An isoleucine, ringed by polar and charged neighbors, sits on a helix of bacterial 7,8-dihydroneopterin aldolase. That helix, with a nearby strand and loops, is the site approached here by a helical minibinder of 92 residues. All structures and binding effects come from a computer model, and none is measured.

Target sequence: MDSIRINDLKIPARHGVYDFEKSKDGIFEIDLELFCNLKGAGISDRLGDTLDYQEIISFTIEEFTKKRYKLVEAVAESVCRRLLKEFQIEKVVIRVRKPHAPIKADFKNVEVELTRVKK

Starting binder sequence: DKLAREVFEMMRETAREVVENGVSEKAKRLLKRLSKLRELYKRQANKKGKLDETFVAVYSHYARIKHAIEEPEPDTIEEMREVLEEVEALLQ

Backbone model:
Amino acid sequence: MDSIRINDLKIPARHGVYDFEKSKDGIFEIDLELFCNLKGAGISDRLGDTLDYQEIISFTIEEFTKKRYKLVEAVAESVCRRLLKEFQIEKVVIRVRKPHAPIKADFKNVEVELTRVKK
Amino acid sequence: DKLAREVFEMMRETAREVVENGVSEKAKRLLKRLSKLRELYKRQANKKGKLDETFVAVYSHYARIKHAIEEPEPDTIEEMREVLEEVEALLQ
């Protein structure tokens, strides 16, 4: 199945339970893979025949920031379910990279990946 | 640019109402006006593919204000104080 990817969308937000997450925005990095049929748009060359990625980006920003969640999994779930409900998307993969957690280990980041399919 | 400033000014007024008076009828009326202004911003954003900090700020702060008024939660006042401070900083 064809897809559109939105890579490394950066959104300031305060998701989490740590003190630094409550008092100051962190920069969350988000990838979206939007699975849909692109053959029609590829043949027609019409803007109206493809997904409006600008609308999806703005929708994702709003959904990601409208309320604070304790778990990245929870905000990622909300984004996926709302995208599937509001847009003509058969399957969505979201990856959310959380700002550095205060964990005593050497790693770049923690990334949560969810896959949701339209029912 | 001028429209973005108008949106932020309306956000400031709306968030301030919630901070001072809670989810009042005035807050709900201000949200309706803000929603219309934000839709105008969306339609008149004519630069293809330019997703700058202003764009992100408009959409994120709008979502926070809308949620606080339409689905109020125990921490609504504190979140609206944060939004008010952030919007005021953007207007300076």

At the start, binder helix 3 lies against that isoleucine, Ile61, and the target residues around it. Helix 2 forms salt bridges with target Glu55 and Glu62, and helix 4 with target Arg14 and Arg68. Each candidate makes substitutions in the baseline, the best binder so far.

What does Ser60→Gln do in helix 3? Predicted binding is about the same, so serine stays. Serine rests against target Thr65. Glutamine keeps that contact and adds hydrogen bonds to target Asp25 and the backbone of target Pro12, which may only repay the cost of taking polar groups out of water.

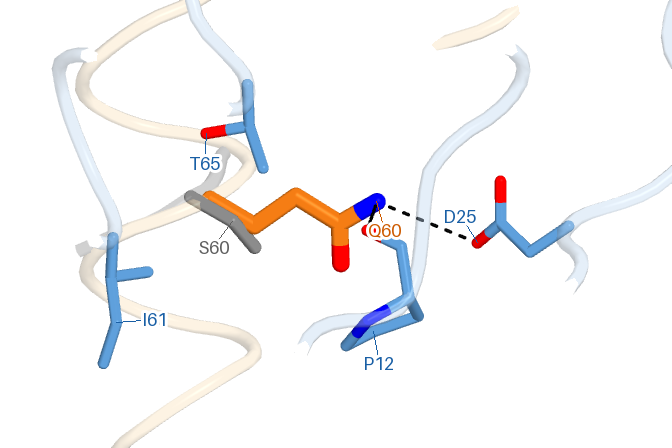
Ser60→Gln with target Pro12, Asp25, Ile61 and Thr65, showing the old side chain in gray, the new one in orange and target residues in blue. Dashes in these pictures mark polar contacts in a single prediction; the text goes by what most predictions agree on, which may be fewer bonds.

How does Lys42→Asn fare in helix 2? The calculation disfavors it. Lysine forms a salt bridge with target Glu55, and with asparagine the model cannot place the binder reliably. A shorter, neutral side chain probably lacks both the reach and the charge for this pairing.

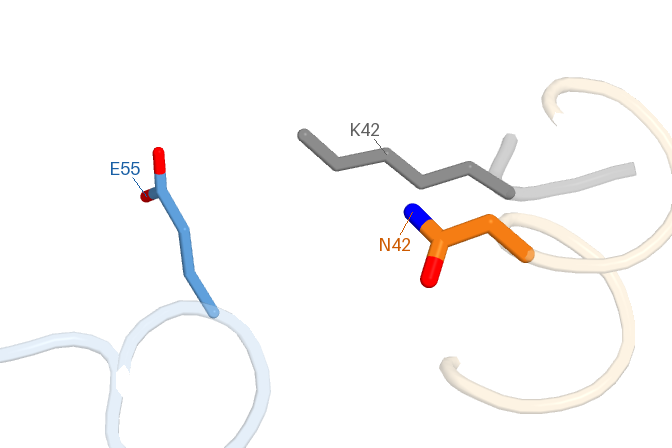
Lys42→Asn beside target Glu55.

What about Lys48→Leu, farther along helix 2? Predicted binding is stronger, and Leu48 enters the baseline. Neither residue makes a lasting contact with the target, so the contacts do not explain the gain. An effect on the binder's own helix is one possibility.

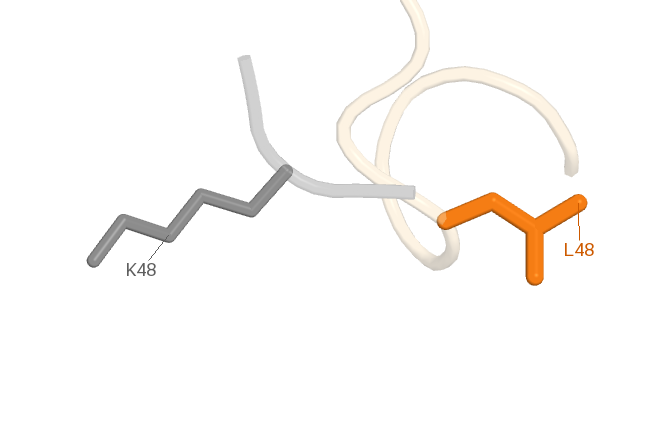
Lys48→Leu, with the old binder laid onto the new pose and no target residue near enough to draw.

What follows from Ala63→Ile in helix 3? It is predicted to be very damaging. Alanine fits against target Glu62 and Lys66, whereas the isoleucine candidate has no dependable bound arrangement. The helices seem to approach so closely here that there is room for little more than a methyl group.

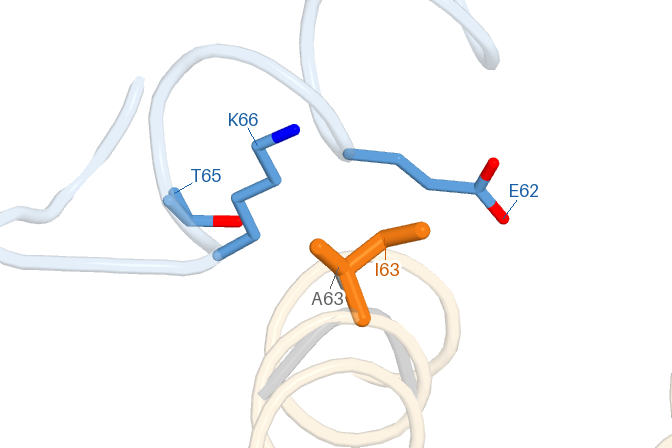
Ala63→Ile laid onto the earlier design's pose, with target Glu62, Thr65 and Lys66.

How does Ser60→His + Glu82→Asp compare with the baseline? It is far inferior by the score. Histidine retains the contact with target Thr65 and hydrogen-bonds to target Asp25. In helix 4, Glu82 bridges target Arg14 and Arg68, but the shorter aspartate only grazes Arg14. Binder Glu73 also loses its salt bridge to target Lys67. The lost charge pairs are a plausible cause, though neither substitution is tested alone.

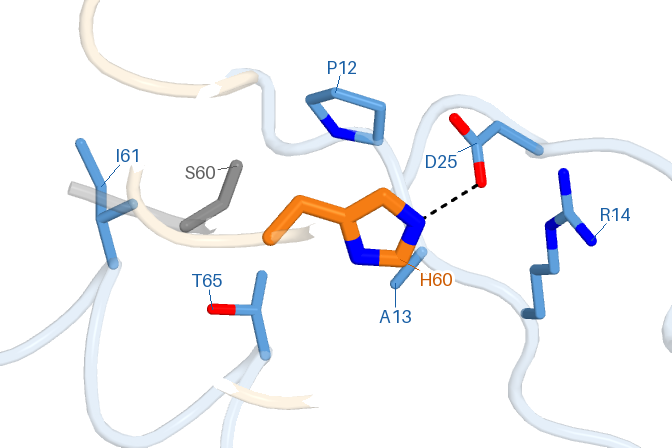
Ser60→His among target Pro12, Arg14, Asp25 and Thr65.

What happens with Glu86→Trp in helix 4? Predicted binding is weaker. Glutamate pairs with target Arg14 while lying near the like-charged target Asp25. Tryptophan removes both the attraction and the possible repulsion, and its large ring finds no stable contact on the target in return.

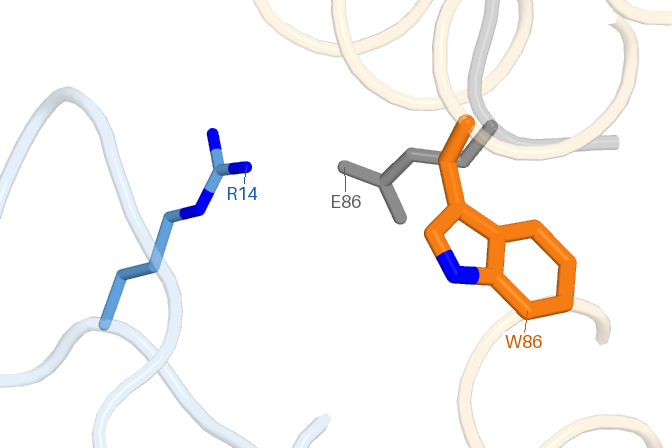
Glu86→Trp near target Arg14.

How does helix 2 respond to Arg38→Tyr + Asn46→Phe? The pair is disfavored by the calculation. Tyrosine replaces a salt bridge to target Glu62 with a hydrogen bond and packing. Phenylalanine extends the contact at position 46 from target Gln54 to Glu55 and Ser58 as well. Meanwhile, binder Phe55 loses touch with target Ile61, and binder Tyr59 with target Glu62. Either the lost charge or the disturbed packing could be responsible.

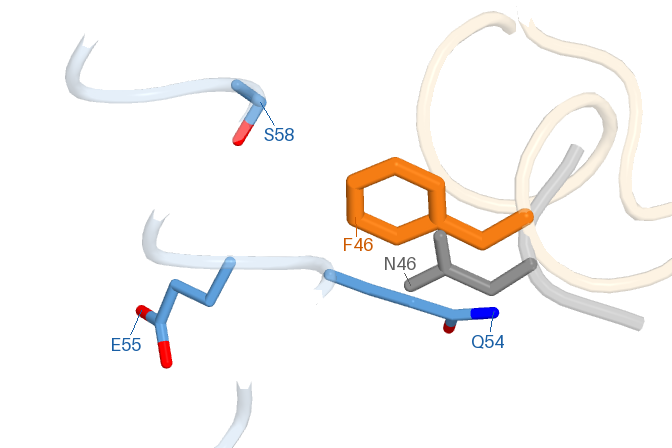
Asn46→Phe with target Gln54, Glu55 and Ser58.

What is the effect of His67→Trp in helix 3? It is predicted to be tolerated, without a gain, and histidine remains. Both rings lie against target Lys66 and Lys67. The larger one reaches no new partner, which may be why its extra surface makes little difference.

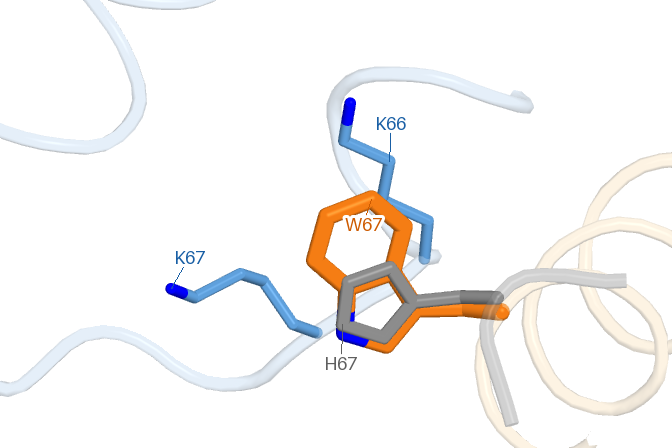
His67→Trp alongside target Lys66 and Lys67.

Where does Tyr59→Met, in the middle of helix 3, rank? It is far superior by the score and joins Leu48 in the baseline. Methionine touches the same target residues as tyrosine: Ser58, Ile61 and Glu62. A flexible, nonpolar chain may fit among them better than a rigid ring bearing a hydroxyl.

The changes elsewhere offer no obvious explanation. Binder Leu51 loosens from target Ile57, binder Val56 leaves target Pro12, and binder Glu39 comes near the like charge of target Glu55.

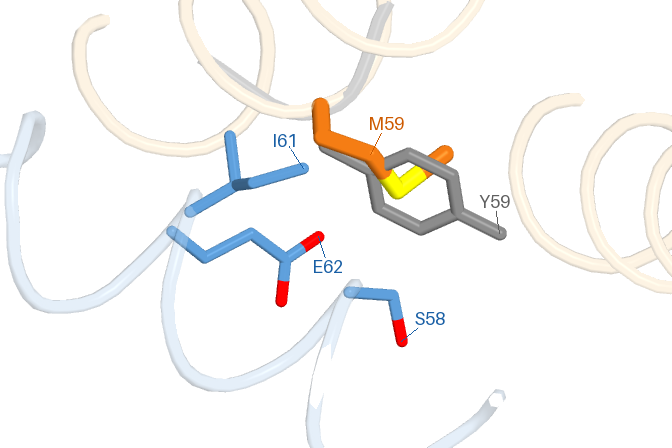
Tyr59→Met with target Ser58, Ile61 and Glu62.

What does Leu51→Phe bring to the loop before helix 3? Predicted binding is essentially unchanged, and leucine is kept. Leucine only brushes target Ile57, while phenylalanine settles against target Gln54. Binder Glu39 is also no longer close to target Glu55, but these shifts bring no net benefit in the calculation.

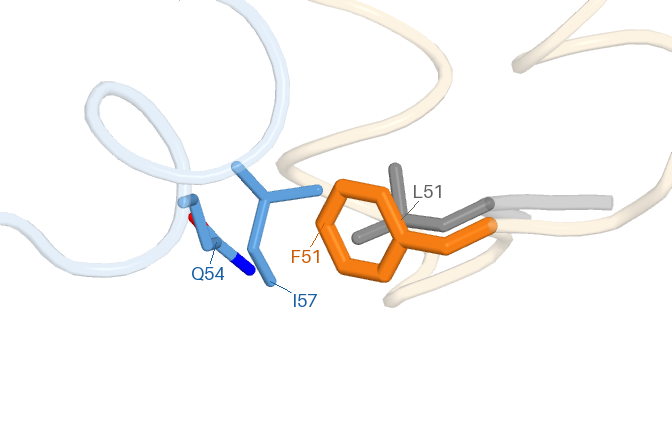
Leu51→Phe near target Gln54 and Ile57.

How does Arg38→Tyr fare on its own? The calculation strongly disfavors it. Tyrosine again hydrogen-bonds to target Glu62 and lies against it, in place of arginine's salt bridge. Binder Lys42 switches from target Glu55 to Glu62, and binder Asn46 loses its packing against target Gln54. This suggests that each of the two target glutamates needs its own positive partner.

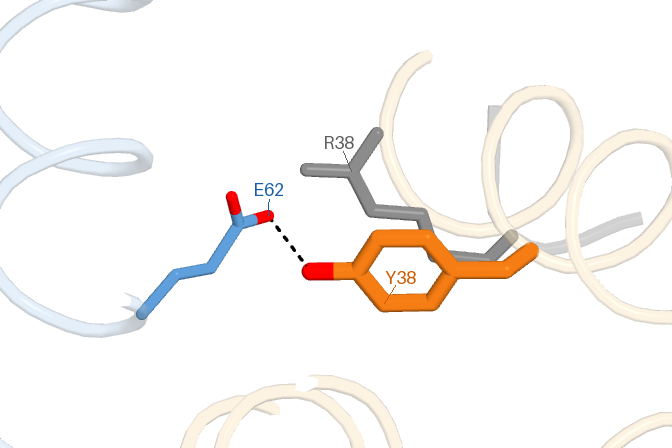
Arg38→Tyr beside target Glu62.

What comes of Glu86→Tyr? The candidate is about level with the baseline, which keeps glutamate. Like tryptophan, tyrosine gives up the salt bridge to target Arg14 and makes no persistent target contact. Losing that bridge therefore cannot by itself explain the tryptophan result. Ring size or the different baseline may matter, but the contacts do not settle it.

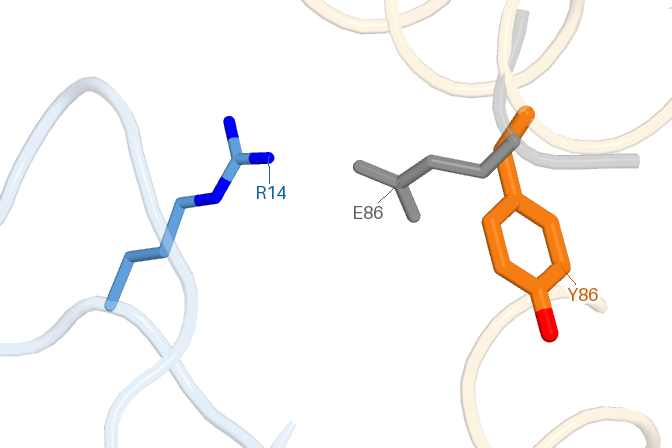
Glu86→Tyr near target Arg14.

How is Glu79→Asn, also in helix 4, judged? It is neither favored nor disfavored, and is not carried forward. In the baseline, Glu79 forms a salt bridge with target Arg68, while asparagine has no regular partner on the target. Binder Arg64 also ceases to lie near target Arg68, so reduced repulsion might offset the lost attraction.

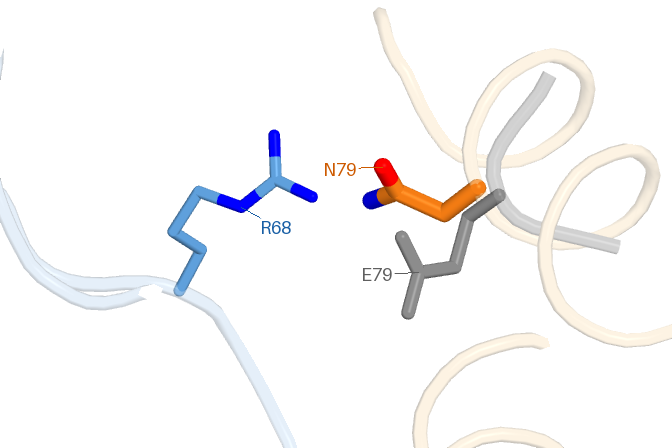
Glu79→Asn with target Arg68.

What does Asn46→Thr do in helix 2? Predicted binding holds about steady, and asparagine stays. Both residues touch target Gln54 and hydrogen-bond to it through their backbone, an interaction that needs no particular side chain. Binder Leu51 regains its packing against target Ile57, without evident benefit.

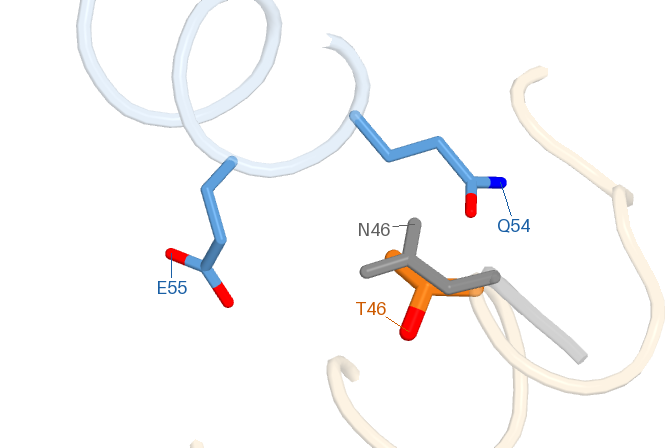
Asn46→Thr beside target Gln54 and Glu55.

What is the result of Met59→Arg? Predicted binding is much weaker. Methionine nestles among target Ser58, Ile61 and Glu62, but with arginine the model reaches no convincing placement of the binder. Although the target glutamate offers an opposite charge, burying a long, charged side chain beside the isoleucine probably costs too much.

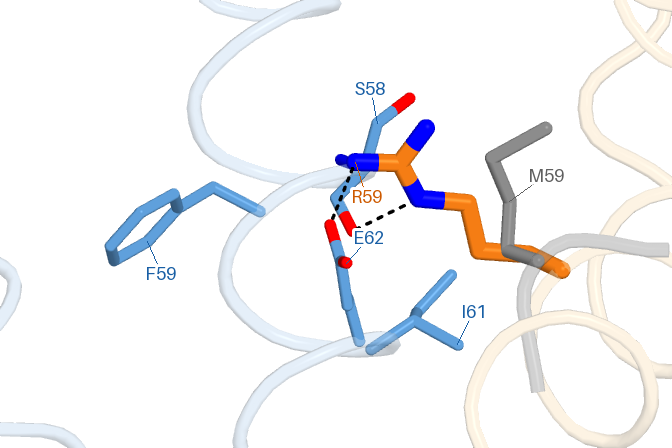
Met59→Arg with target Ser58, Phe59, Ile61 and Glu62.

And Glu79→Gln? It is predicted to be tolerated, leaving the baseline as it is. Glutamine has the length of glutamate without the charge, and the salt bridge to target Arg68 dwindles to a glancing contact. Together with the asparagine candidate, this suggests that the bridge is dispensable, perhaps because binder Glu82 also pairs with that arginine.

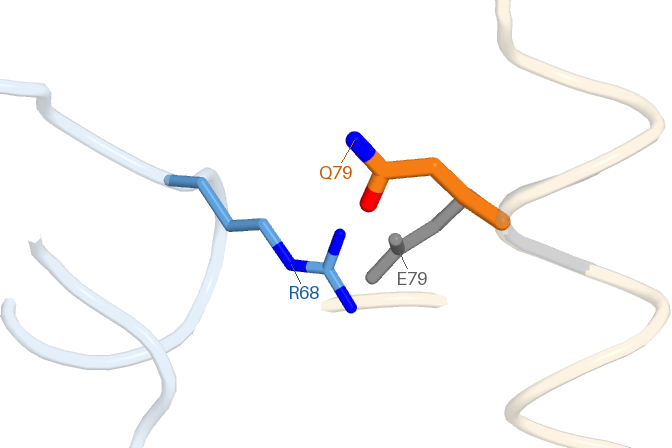
Glu79→Gln with target Arg68.

How does helix 3 take Ala63→Leu? The candidate is far inferior by the score. Alanine's fit against target Glu62 and Lys66 gives way to an uncertain binding position, as it does with isoleucine. Leucine generally suits helices well, so bulk is a likelier shared cause than a poor tendency to form a helix.

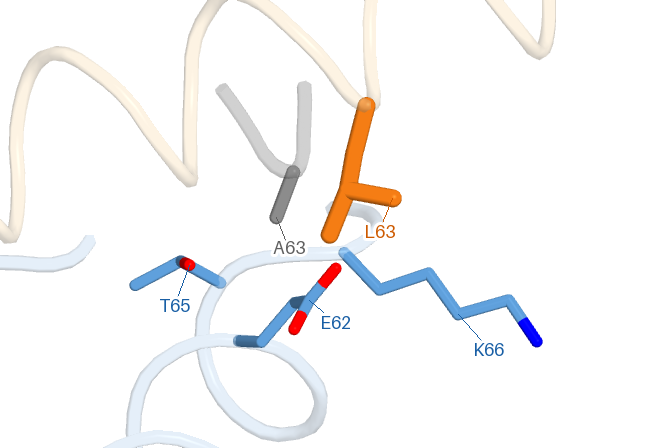
Ala63→Leu laid onto the earlier design's pose, with target Glu62, Thr65 and Lys66.

What does the calculation make of Arg38→Tyr + Val56→Phe? It heavily disfavors the pair. In helix 3, phenylalanine keeps valine's contact with target Ile61 and adds target Pro12. Tyrosine once more trades the salt bridge to target Glu62 for a hydrogen bond and packing. Binder Lys42 moves from target Glu55 to Glu62, and binder Asn46 loses its backbone hydrogen bond to target Gln54. Arg38→Tyr alone is already predicted to be very damaging, so phenylalanine does not rescue it, and its own effect is unclear.

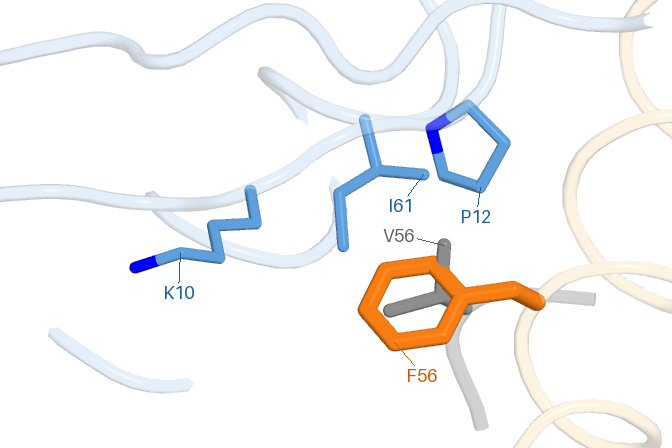
Val56→Phe with target Lys10, Pro12 and Ile61.

How does Met11→Ala + Met59→Leu compare? It is predicted to be advantageous, and both substitutions enter the baseline. Position 11, in helix 1, has no sustained target contact with either residue. Leu59 keeps the contacts with target Ser58, Ile61 and Glu62, while binder Phe55 loses one with target Ser58. Leucine may fill the space with less flexibility to give up, but alanine could act through the binder's fold, and neither can be credited separately.

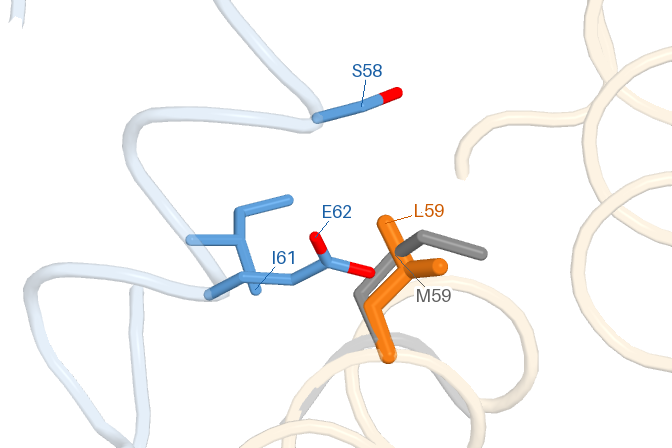
Met59→Leu with target Ser58, Ile61 and Glu62.

This last candidate is the best overall. It differs from the start by Met11→Ala + Lys48→Leu + Tyr59→Leu, is far superior to it by the score, and has a confidently predicted interface.

Final binder sequence: DKLAREVFEMARETAREVVENGVSEKAKRLLKRLSKLRELYKRQANKLGKLDETFVAVLSHYARIKHAIEEPEPDTIEEMREVLEEVEALLQ

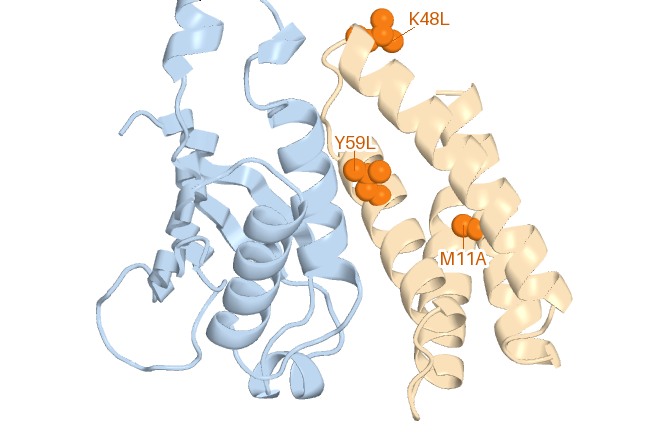
The whole final complex, with the target in pale blue, the binder in pale orange and side chains that differ from the start as orange spheres.

Against this target, the predictions favor a closely fitting central helix flanked by complementary charges. Binder position 59 does best with a medium-sized, nonpolar side chain, leucine or methionine, which joins binder Phe55 and Val56 around target Ile61. Position 63 favors the small alanine. Leu48 and Ala11 belong to the best candidate but have no steady role in the contacts.

On one flank, the predictions favor long, positive side chains, binder Arg38 and Lys42, facing target Glu62 and Glu55. On the other, binder Glu82 appears worth keeping opposite target Arg14 and Arg68, although the evidence comes from a double substitution. Binder positions 46, 51, 60, 67, 79 and 86 each accept at least one alternative without a predicted gain, even when it adds contacts. The calculations argue against bulk at binder position 63, arginine or tyrosine at 59, tryptophan at 86, and loss of the positive charge at 38 or 42.